# Side-chain swaps in a minibinder against a CcdB family protein

The target was a CcdB family protein from Sphingorhabdus sp., possibly a single domain of it. The site ran from a loop around target A10, across strands carrying V31 and F66 to P69, to a helix bearing F95 near the C-terminus.

Target sequence: MARFDIYKGANAGSLLLDIQSDLLDEFGSRVVVPLLPAEGMQSVSRLHPEFVINDEHYIMSTHLIFAIPVDRLGAKIGSLAQDDLVITSAVDKLFSGY

Starting binder, 94 residues: HRYIIIPLPFDEKGLYAVIIMARDEEGKLRVYVGFSVEADEDEKSFSPEEIQRFRERAERFAEERGIDARLVRVREYYIDGFNILTLTFVERSS

Folding the sequences together gives this model.
């Protein structure tokens, strides 16, 4: 379980992106952001970037950030660690004045 | 990174909390306090009493840390089996 890992969410077709620091692994929860299936090119922005995962398009819904218990995370399906700058920029934008 | 995420351990079943602190574009401290409560689909909202209790907990958290801030936003939403309440505080002028 590492920062920027991606998990299946409870809703069909959605994913959860782990944005919690690896230095805080001692808690029983993770801070996640939903990745929701994209319905087009609308709403892509610094706050809501788009990612392609397994040939499907997702929007990082940064404003829906929440804490989830570790035992409620679904199967790990991958990682967006290569996109760390885009992700951290989105979270920074959320809390800089959103 | 201009933000810090602080997960909070809570001993109540089904309740999880997080503090996120960042400075806004004007340099003022913003404190986001989020509460996640496990809920069934037919319980997709907080009662006014629940919102008040969580607000008081968030205000106490700020007071304990010497943060003099004003509540400027309350948001609630339901995602992935959880009711989420977030409260945003902005540091009062020094």
């Amino acid at each position: 379980m590492a920062r920027f890992d991606i998990y299946k969410g409870a809703n069909a077709g959605s994913l959860l992106l782990d944005i919690q620091s690896d230095l805080l692994d001692e808690f029983g929860s993770r801070v996640v952001v939903p990745l929701l299936p994209a319905e087009g090119m609308q709403s892509v922005s610094r706050l809501h970037p788009e990612f392609v995962i397994n040939d499907e398009h997702y929007i990082m819904s940064t404003h829906l950030i929440f804490a989830i218990p570790v035992d409620r995370l679904g199967a790990k399906i991958g990682s967006l660690a290569q996109d760390d700058l885009v992700i951290t920029s989105a979270v920074d934008k959320l809390f800089s004045g959103y | 990174h201009r933000y810090i995420i602080i997960p909070l351990p809570f001993d109540e079943k089904g309740l999880y909390a997080v503090i996120i602190m960042a400075r806004d574009e004007e340099g003022k401290l913003r404190v986001y306090v989020g509460f996640s409560v496990e809920a069934d689909e037919d319980e997709k909202s907080f009662s006014p009493e629940e919102i008040q209790r969580f607000r008081e907990r968030a205000e106490r958290f700020a007071e304990e840390r010497g943060i003099d801030a004003r509540l400027v936003r309350v948001r609630e939403y339901y995602i992935d089996g959880f009711n989420i309440l977030t409260l945003t505080f902005v540091e009062r002028s020094s």

Nothing was measured in the laboratory: all structures and outcomes were a model's predictions. In each round, a script applied swaps to the template, the best design up to that point. Target residues are labelled as such, and all others belong to the binder.

## Round 1

In I20→F + R75→I, the original I20 lay against target F95, while R75 only grazed target Y98. Computed binding stayed about level, and the template was kept. F20 reached target V31 and I65 as well as F95, but I5, P7 and P9 each lost packing, which may have offset the gain.

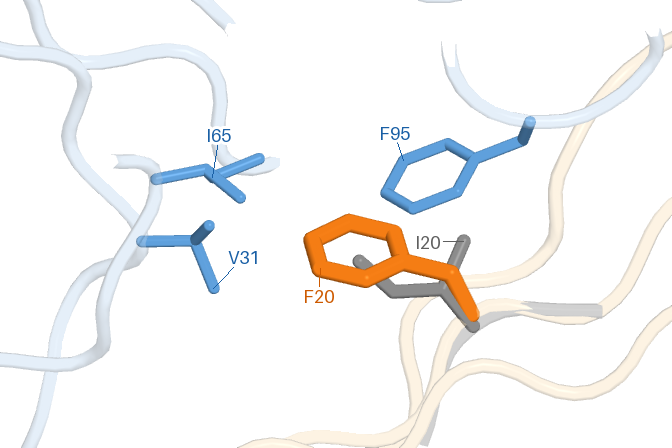
I20→F beside target V31, I65 and F95, with the old side chain gray, the new one orange and target residues blue. These views use one predicted model apiece and draw its polar contacts as dashes; the text goes by what most predictions agree on, which may be fewer bonds.

## Round 2

R75→Q + I84→Y replaced the arginine near target Y98 and an isoleucine resting on target F66. The variant was a far poorer predicted binder and was dropped. Q75 made no lasting contact, and Y84 still met target F66. Since other swaps at 75 were tolerated, crowding by the tyrosine was the likelier cause, although it was not tested alone.

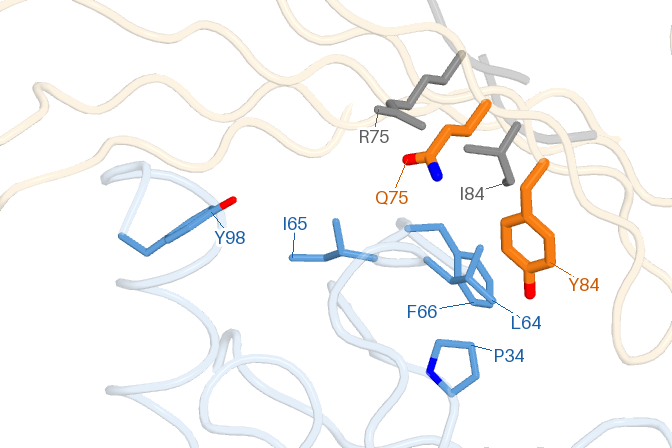
I84→Y and R75→Q with target P34, L64, I65, F66 and Y98.

## Round 3

R2→E + E25→K reversed the charges of two loop residues, R2 skimming target D92 and S96, and E25 skimming target S96. Predicted binding hardly moved, so the template stood. E2 had no stable partner and K25 stayed marginal, suggesting that charge mattered little at this edge.

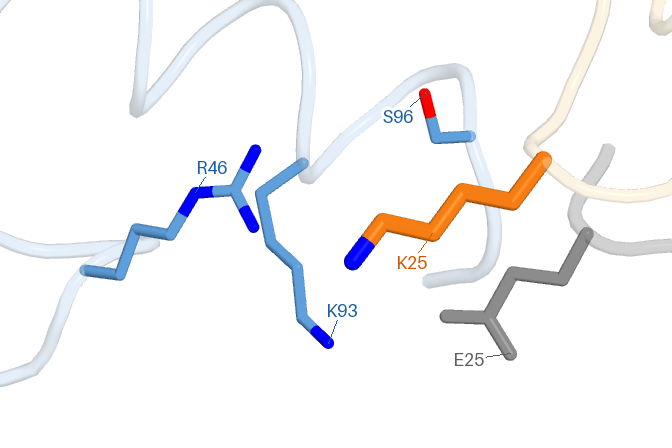
E25→K near target R46, K93 and S96.

## Round 4

R2→Y + R30→M changed the same peripheral R2 and an arginine that brushed target F95, G97 and Y98. By the model, the variant was about as likely to bind, and it was not retained. M30 settled against target F95 and Y98, whereas Y2 found no steady contact. The added packing brought no evident benefit.

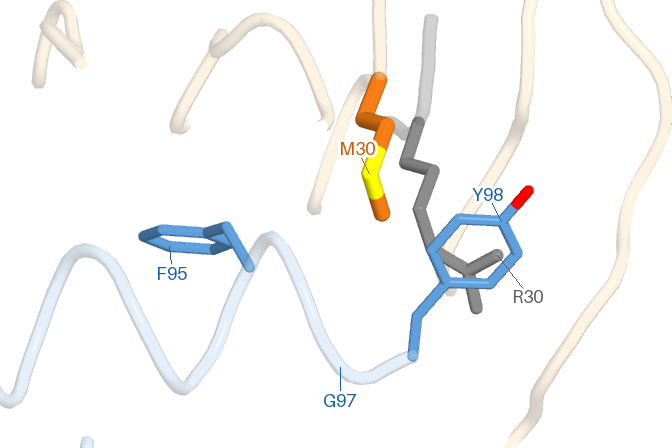
R30→M beside target F95, G97 and Y98.

## Round 5

Before D24→Y + R75→N, D24 had only slight contact with target S96, and R75 with target Y98. Computed binding was essentially unchanged, as was the template. Y24 leaned on target S96 and N75 was unengaged. R73 lost its hydrogen bond to the target Y98 backbone, perhaps cancelling any gain.

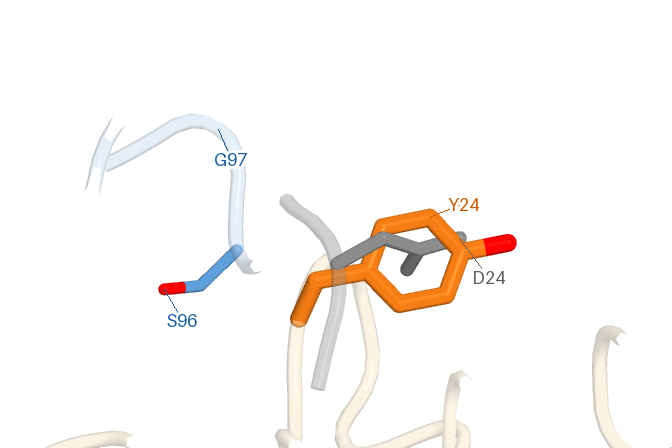
D24→Y next to target S96 and G97.

## Round 6

Y77→F + I79→L altered the binder's fourth strand, where Y77 touched target L64 and hydrogen-bonded to the target I65 backbone, and I79 covered target P34 and F66. The result was a comparable predicted binder and was not adopted. Both new side chains kept the packing. F77 lacked the bonding hydroxyl, but Y32 now bonded to the same backbone and may have compensated.

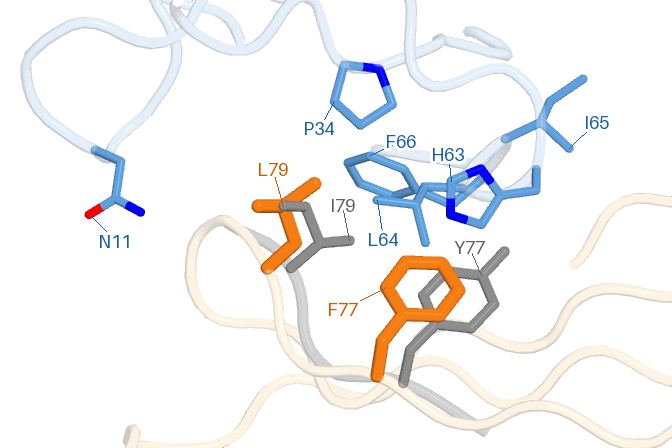
I79→L and Y77→F among target P34, L64, I65 and F66.

## Round 7

R2→L + D24→E involved two residues at the fringe of target S96, with R2 also near target D92. The variant was predicted to bind about as tightly, leaving the template in place. L2 made no persistent contact and E24 scarcely reached target S96, consistent with both lying outside the main interface.

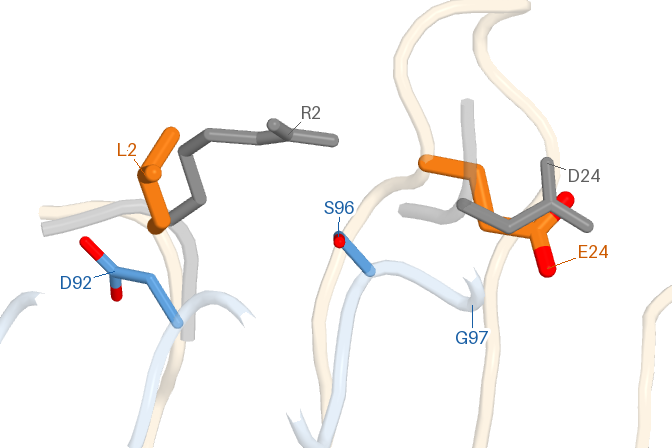
R2→L and D24→E near target D92, S96 and G97.

## Round 8

Y77→M + D80→M replaced the tyrosine at target L64 and I65, and an aspartate that sat on target G9 and A10 and hydrogen-bonded to the backbone of target A10 and N11. Computed binding went down, and the swaps were discarded. M77 still touched target L64 and M80 met target G9, A10 and L16, but neither kept its hydrogen bonding. Nonpolar packing was probably a poor substitute beside polar backbone groups.

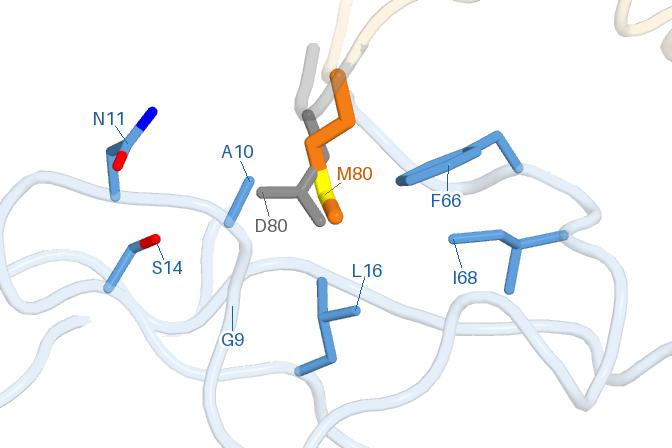
D80→M with target G9, A10, N11 and L16.

## Round 9

Both residues changed by I20→L + A22→G had rested on target F95. This design was predicted to bind more tightly and became the template. L20 shifted to target I65 and G22 barely reached target F95, which Y3 and R30 now contacted. Removing the alanine methyl may have let these neighbours close around the ring, though the swaps were not tested separately.

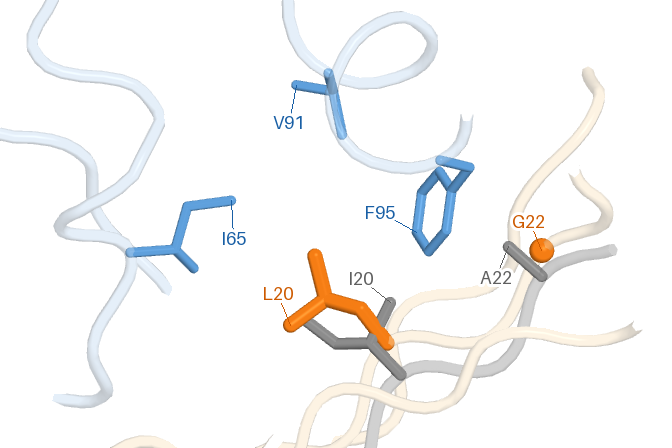
I20→L and A22→G around target I65, V91 and F95.

## Round 10

D80→E + T86→R lengthened the aspartate bonded to target A10 and N11 and replaced a threonine with no regular target contact. Computed binding went up, and both swaps were carried forward. E80 kept the backbone bond to target A10, added hydrogen bonds to target S14 and R72, and reached target L16 and F66. R86 bonded to the target H63 backbone. Longer reach at either position could explain the gain.

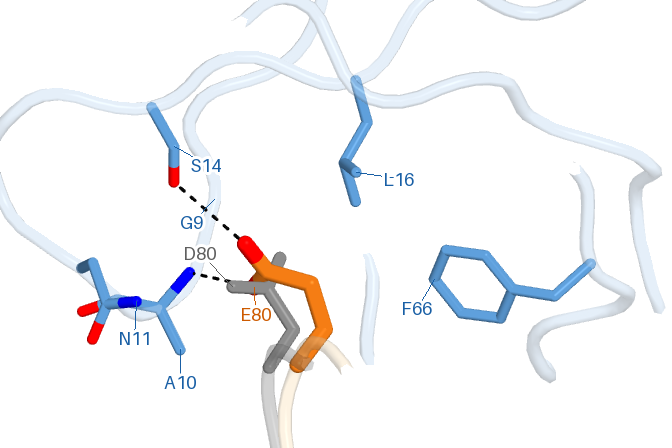
D80→E with target A10, S14, L16 and F66.

## Round 11

In L20→F + I79→V, the template's L20 lay against target I65 and F95, and I79 against target P34 and F66. The model rated the variant less likely to bind, so it was set aside. F20 added target V31, but the shorter V79 lost target P34. That gap, or the extra bulk at 20, may have been responsible.

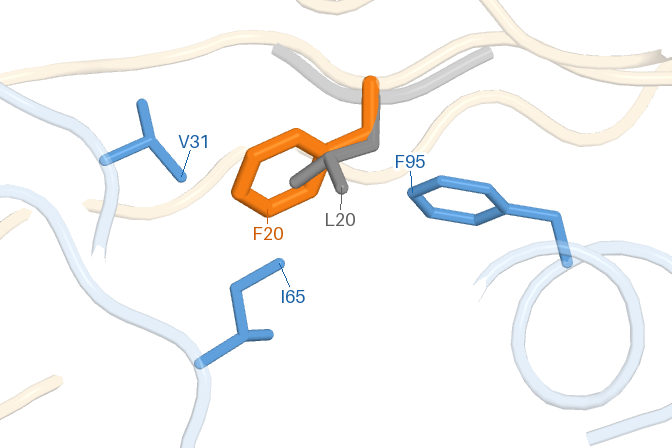
L20→F beside target V31, I65 and F95.

## Round 12

I5→L + F10→D exchanged an isoleucine on target I19 and V31 and a loop phenylalanine without a steady target partner. Predicted binding was much the same, and the template remained. L5 kept target I19 but not V31, and D10 stayed unengaged, suggesting some latitude in side-chain shape at position 5.

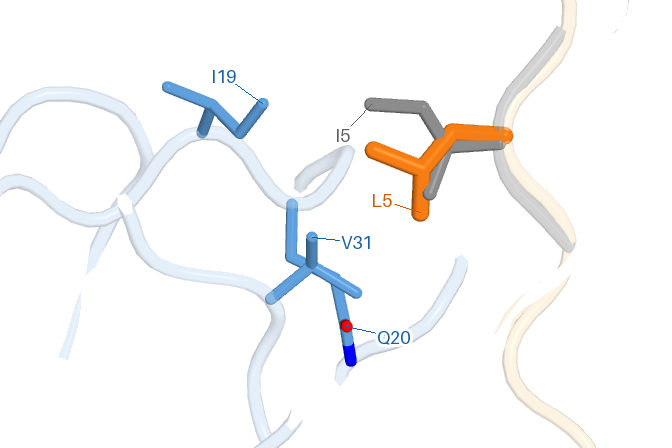
I5→L near target I19, Q20 and V31.

## Round 13

M21→S + R30→Y replaced a methionine that grazed target F95 and an arginine lying on target F95 and G97. The variant was neither a better nor a poorer predicted binder and was not kept. S21 and Y30 only brushed target F95. New contacts from R73 to target G97 and from R86 to the target Y98 backbone may have made up the difference.

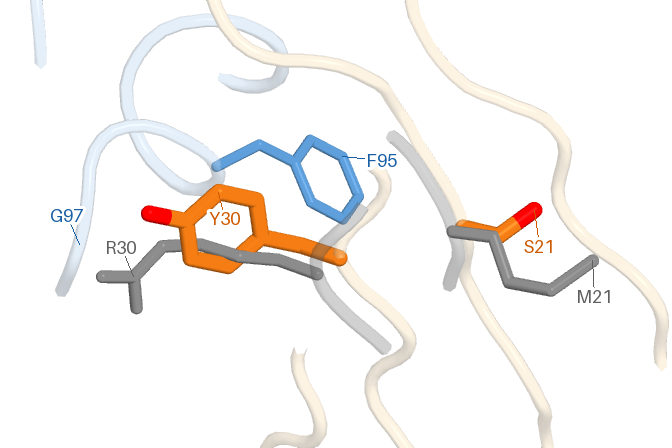
R30→Y and M21→S beside target F95 and G97.

## Round 14

G34→L + E80→N changed a glycine with no stable target contact and the glutamate bonded to target A10, S14 and R72. The result was a better predicted binder and took over as the template. L34 reached target I65, plausibly filling a hydrophobic gap. N80 lost the other bonds but kept the one to the target A10 backbone, along with packing against target L16 and F66. A negative charge therefore seemed unnecessary there.

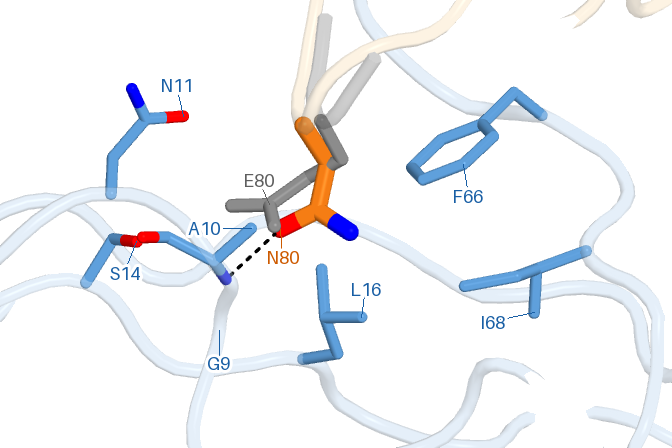
E80→N with target A10, S14, L16 and F66.

## Round 15

Before Y16→W + G22→I + E38→D, Y16 rested on target P69, G22 skimmed target F95, and E38 formed a salt bridge with target R72. Computed binding fell sharply, and the template was retained. W16 and D38 preserved their contacts. I22 pressed on target F95, while R30 lost target F95 and G97 and L20 lost target I65. Bulk at 22 may have displaced these neighbours, although the other swaps could have contributed.

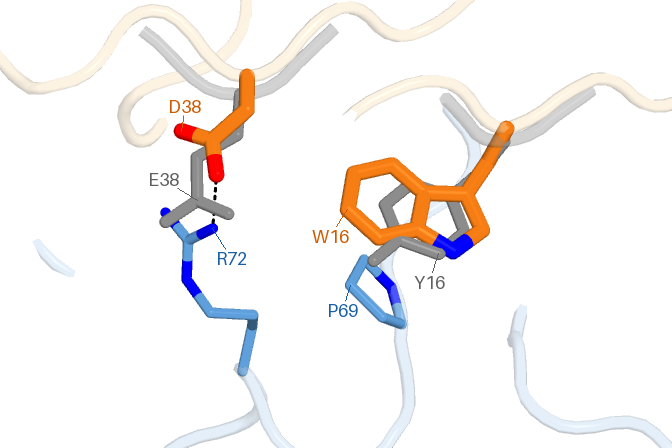
E38→D and Y16→W beside target P69 and R72.

## Round 16

Y3→F + Y32→R replaced two tyrosines at the target helix: Y3 touched target V91 and F95, while Y32 covered target L94 and F95 and bonded to the backbone of target L94 and Y98. The variant was predicted to bind more weakly and was rejected. F3 added target T88 and D92, but R32 lost the packing on target L94 and the bond to target Y98. Losing tyrosine at 32 seemed the likelier cause.

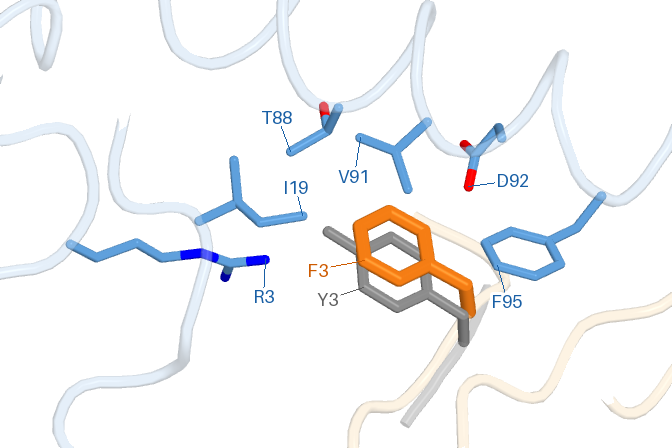
Y3→F against target T88, V91, D92 and F95.

## Round 17

In Y16→E + V18→Y + E25→D, the old Y16 lay on target P69, V18 on target V31 and A67, and E25 hydrogen-bonded to target S96. By the model, this design was more likely to bind, and it became the template. Those contacts all survived, while E16 added a hydrogen bond to target S29 and Y18 bonded to target Q20 and S29. Supplying partners for this polar patch without sacrificing packing probably helped.

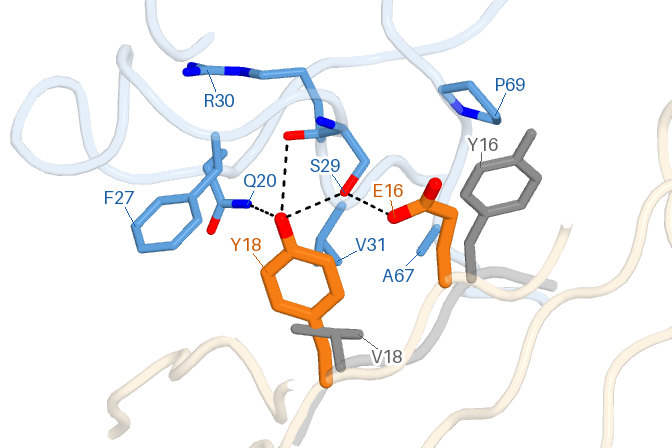
V18→Y and Y16→E among target Q20, S29, V31, A67 and P69.

## Round 18

E16→W + D25→Y put aromatic rings in place of acids hydrogen-bonded to target S29 and S96, respectively. Computed binding declined, and neither swap was kept. W16 lay against target S29 and P69 and Y25 against target S96, but the hydrogen bonds were gone. Their loss was a plausible cause, since packing alone cannot satisfy a serine hydroxyl.

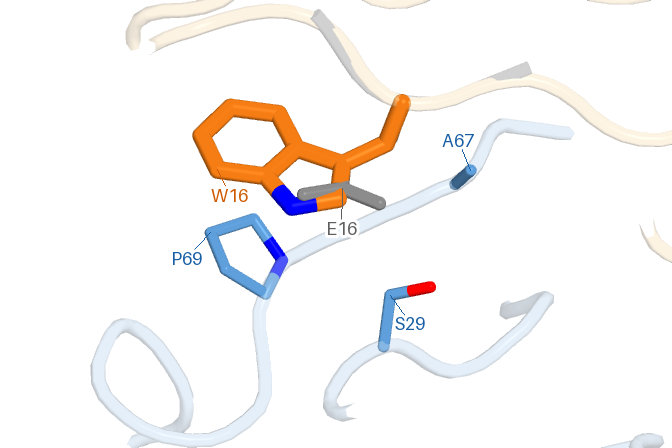
E16→W near target S29, A67 and P69.

## Round 19

Before D24→E + N80→T + F82→W, D24 touched target S96, N80 bonded to the target A10 backbone, and F82 sat among target F66, I68, P69 and R72. The variant was predicted to bind far more weakly and was discarded. W82 kept the same partners, but E24 only grazed target F95, and T80 lost its hydrogen bond and firm packing. Because D24→E was tolerated in round 7, the short, branched threonine or the larger ring was more probably at fault.

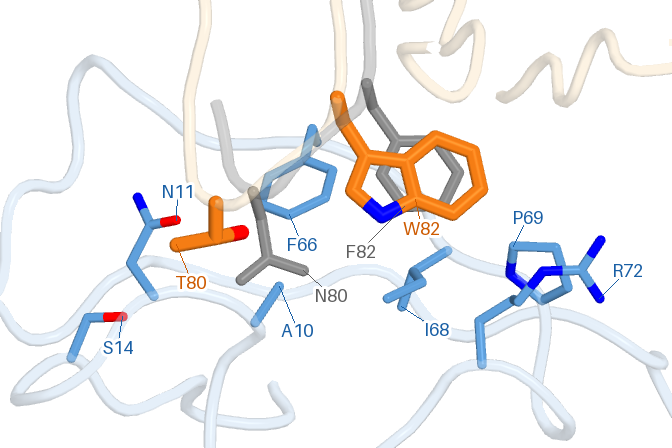
F82→W and N80→T with target A10, F66, I68, P69 and R72.

## The final design

The best design came from round 17 and was a far better predicted binder than the start, with a confidently modelled interface. It carried Y16→E + V18→Y + I20→L + A22→G + E25→D + G34→L + D80→N + T86→R.

Final sequence: HRYIIIPLPFDEKGLEAYILMGRDDEGKLRVYVLFSVEADEDEKSFSPEEIQRFRERAERFAEERGIDARLVRVREYYINGFNILRLTFVERSS

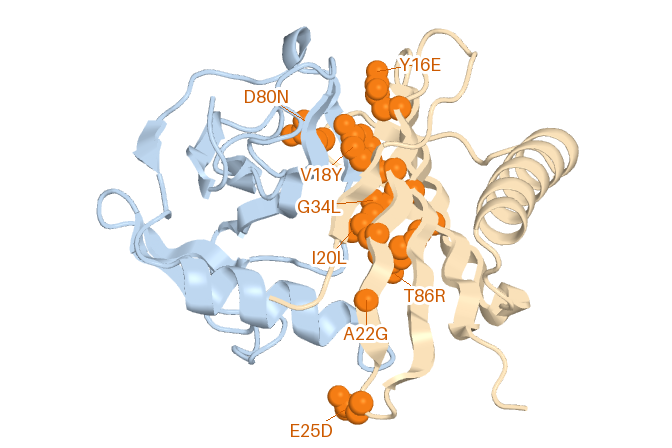
The final complex, with the target pale blue, the binder pale orange and side chains that differ from the start as orange spheres.

## What the target wants from a binder

The predictions favored a hydrophobic sheet face bordered by hydrogen-bonding groups, although swaps always came in combination and preferences at single positions remain inferences. In the centre, L20 and L34 covered target I65, while I79, F82 and I84 surrounded target F66. Y3, R30 and Y32 enclosed target F95, with glycine at 22 apparently leaving them room.

Around that core, the favored designs had a polar side chain at 80, asparagine or glutamate, able to bond to the target A10 backbone. Glutamate at 16 and tyrosine at 18 served the patch at target S29 and Q20, E38 paired with target R72, and R86 reached the target H63 backbone.

The predictions argued against combinations that placed bulk at 22 or 84, tryptophan at 16 or 82, valine at 79, arginine at 32, or methionine or threonine at 80. Swaps at peripheral positions such as 2, 24 and 75 never accompanied a predicted gain.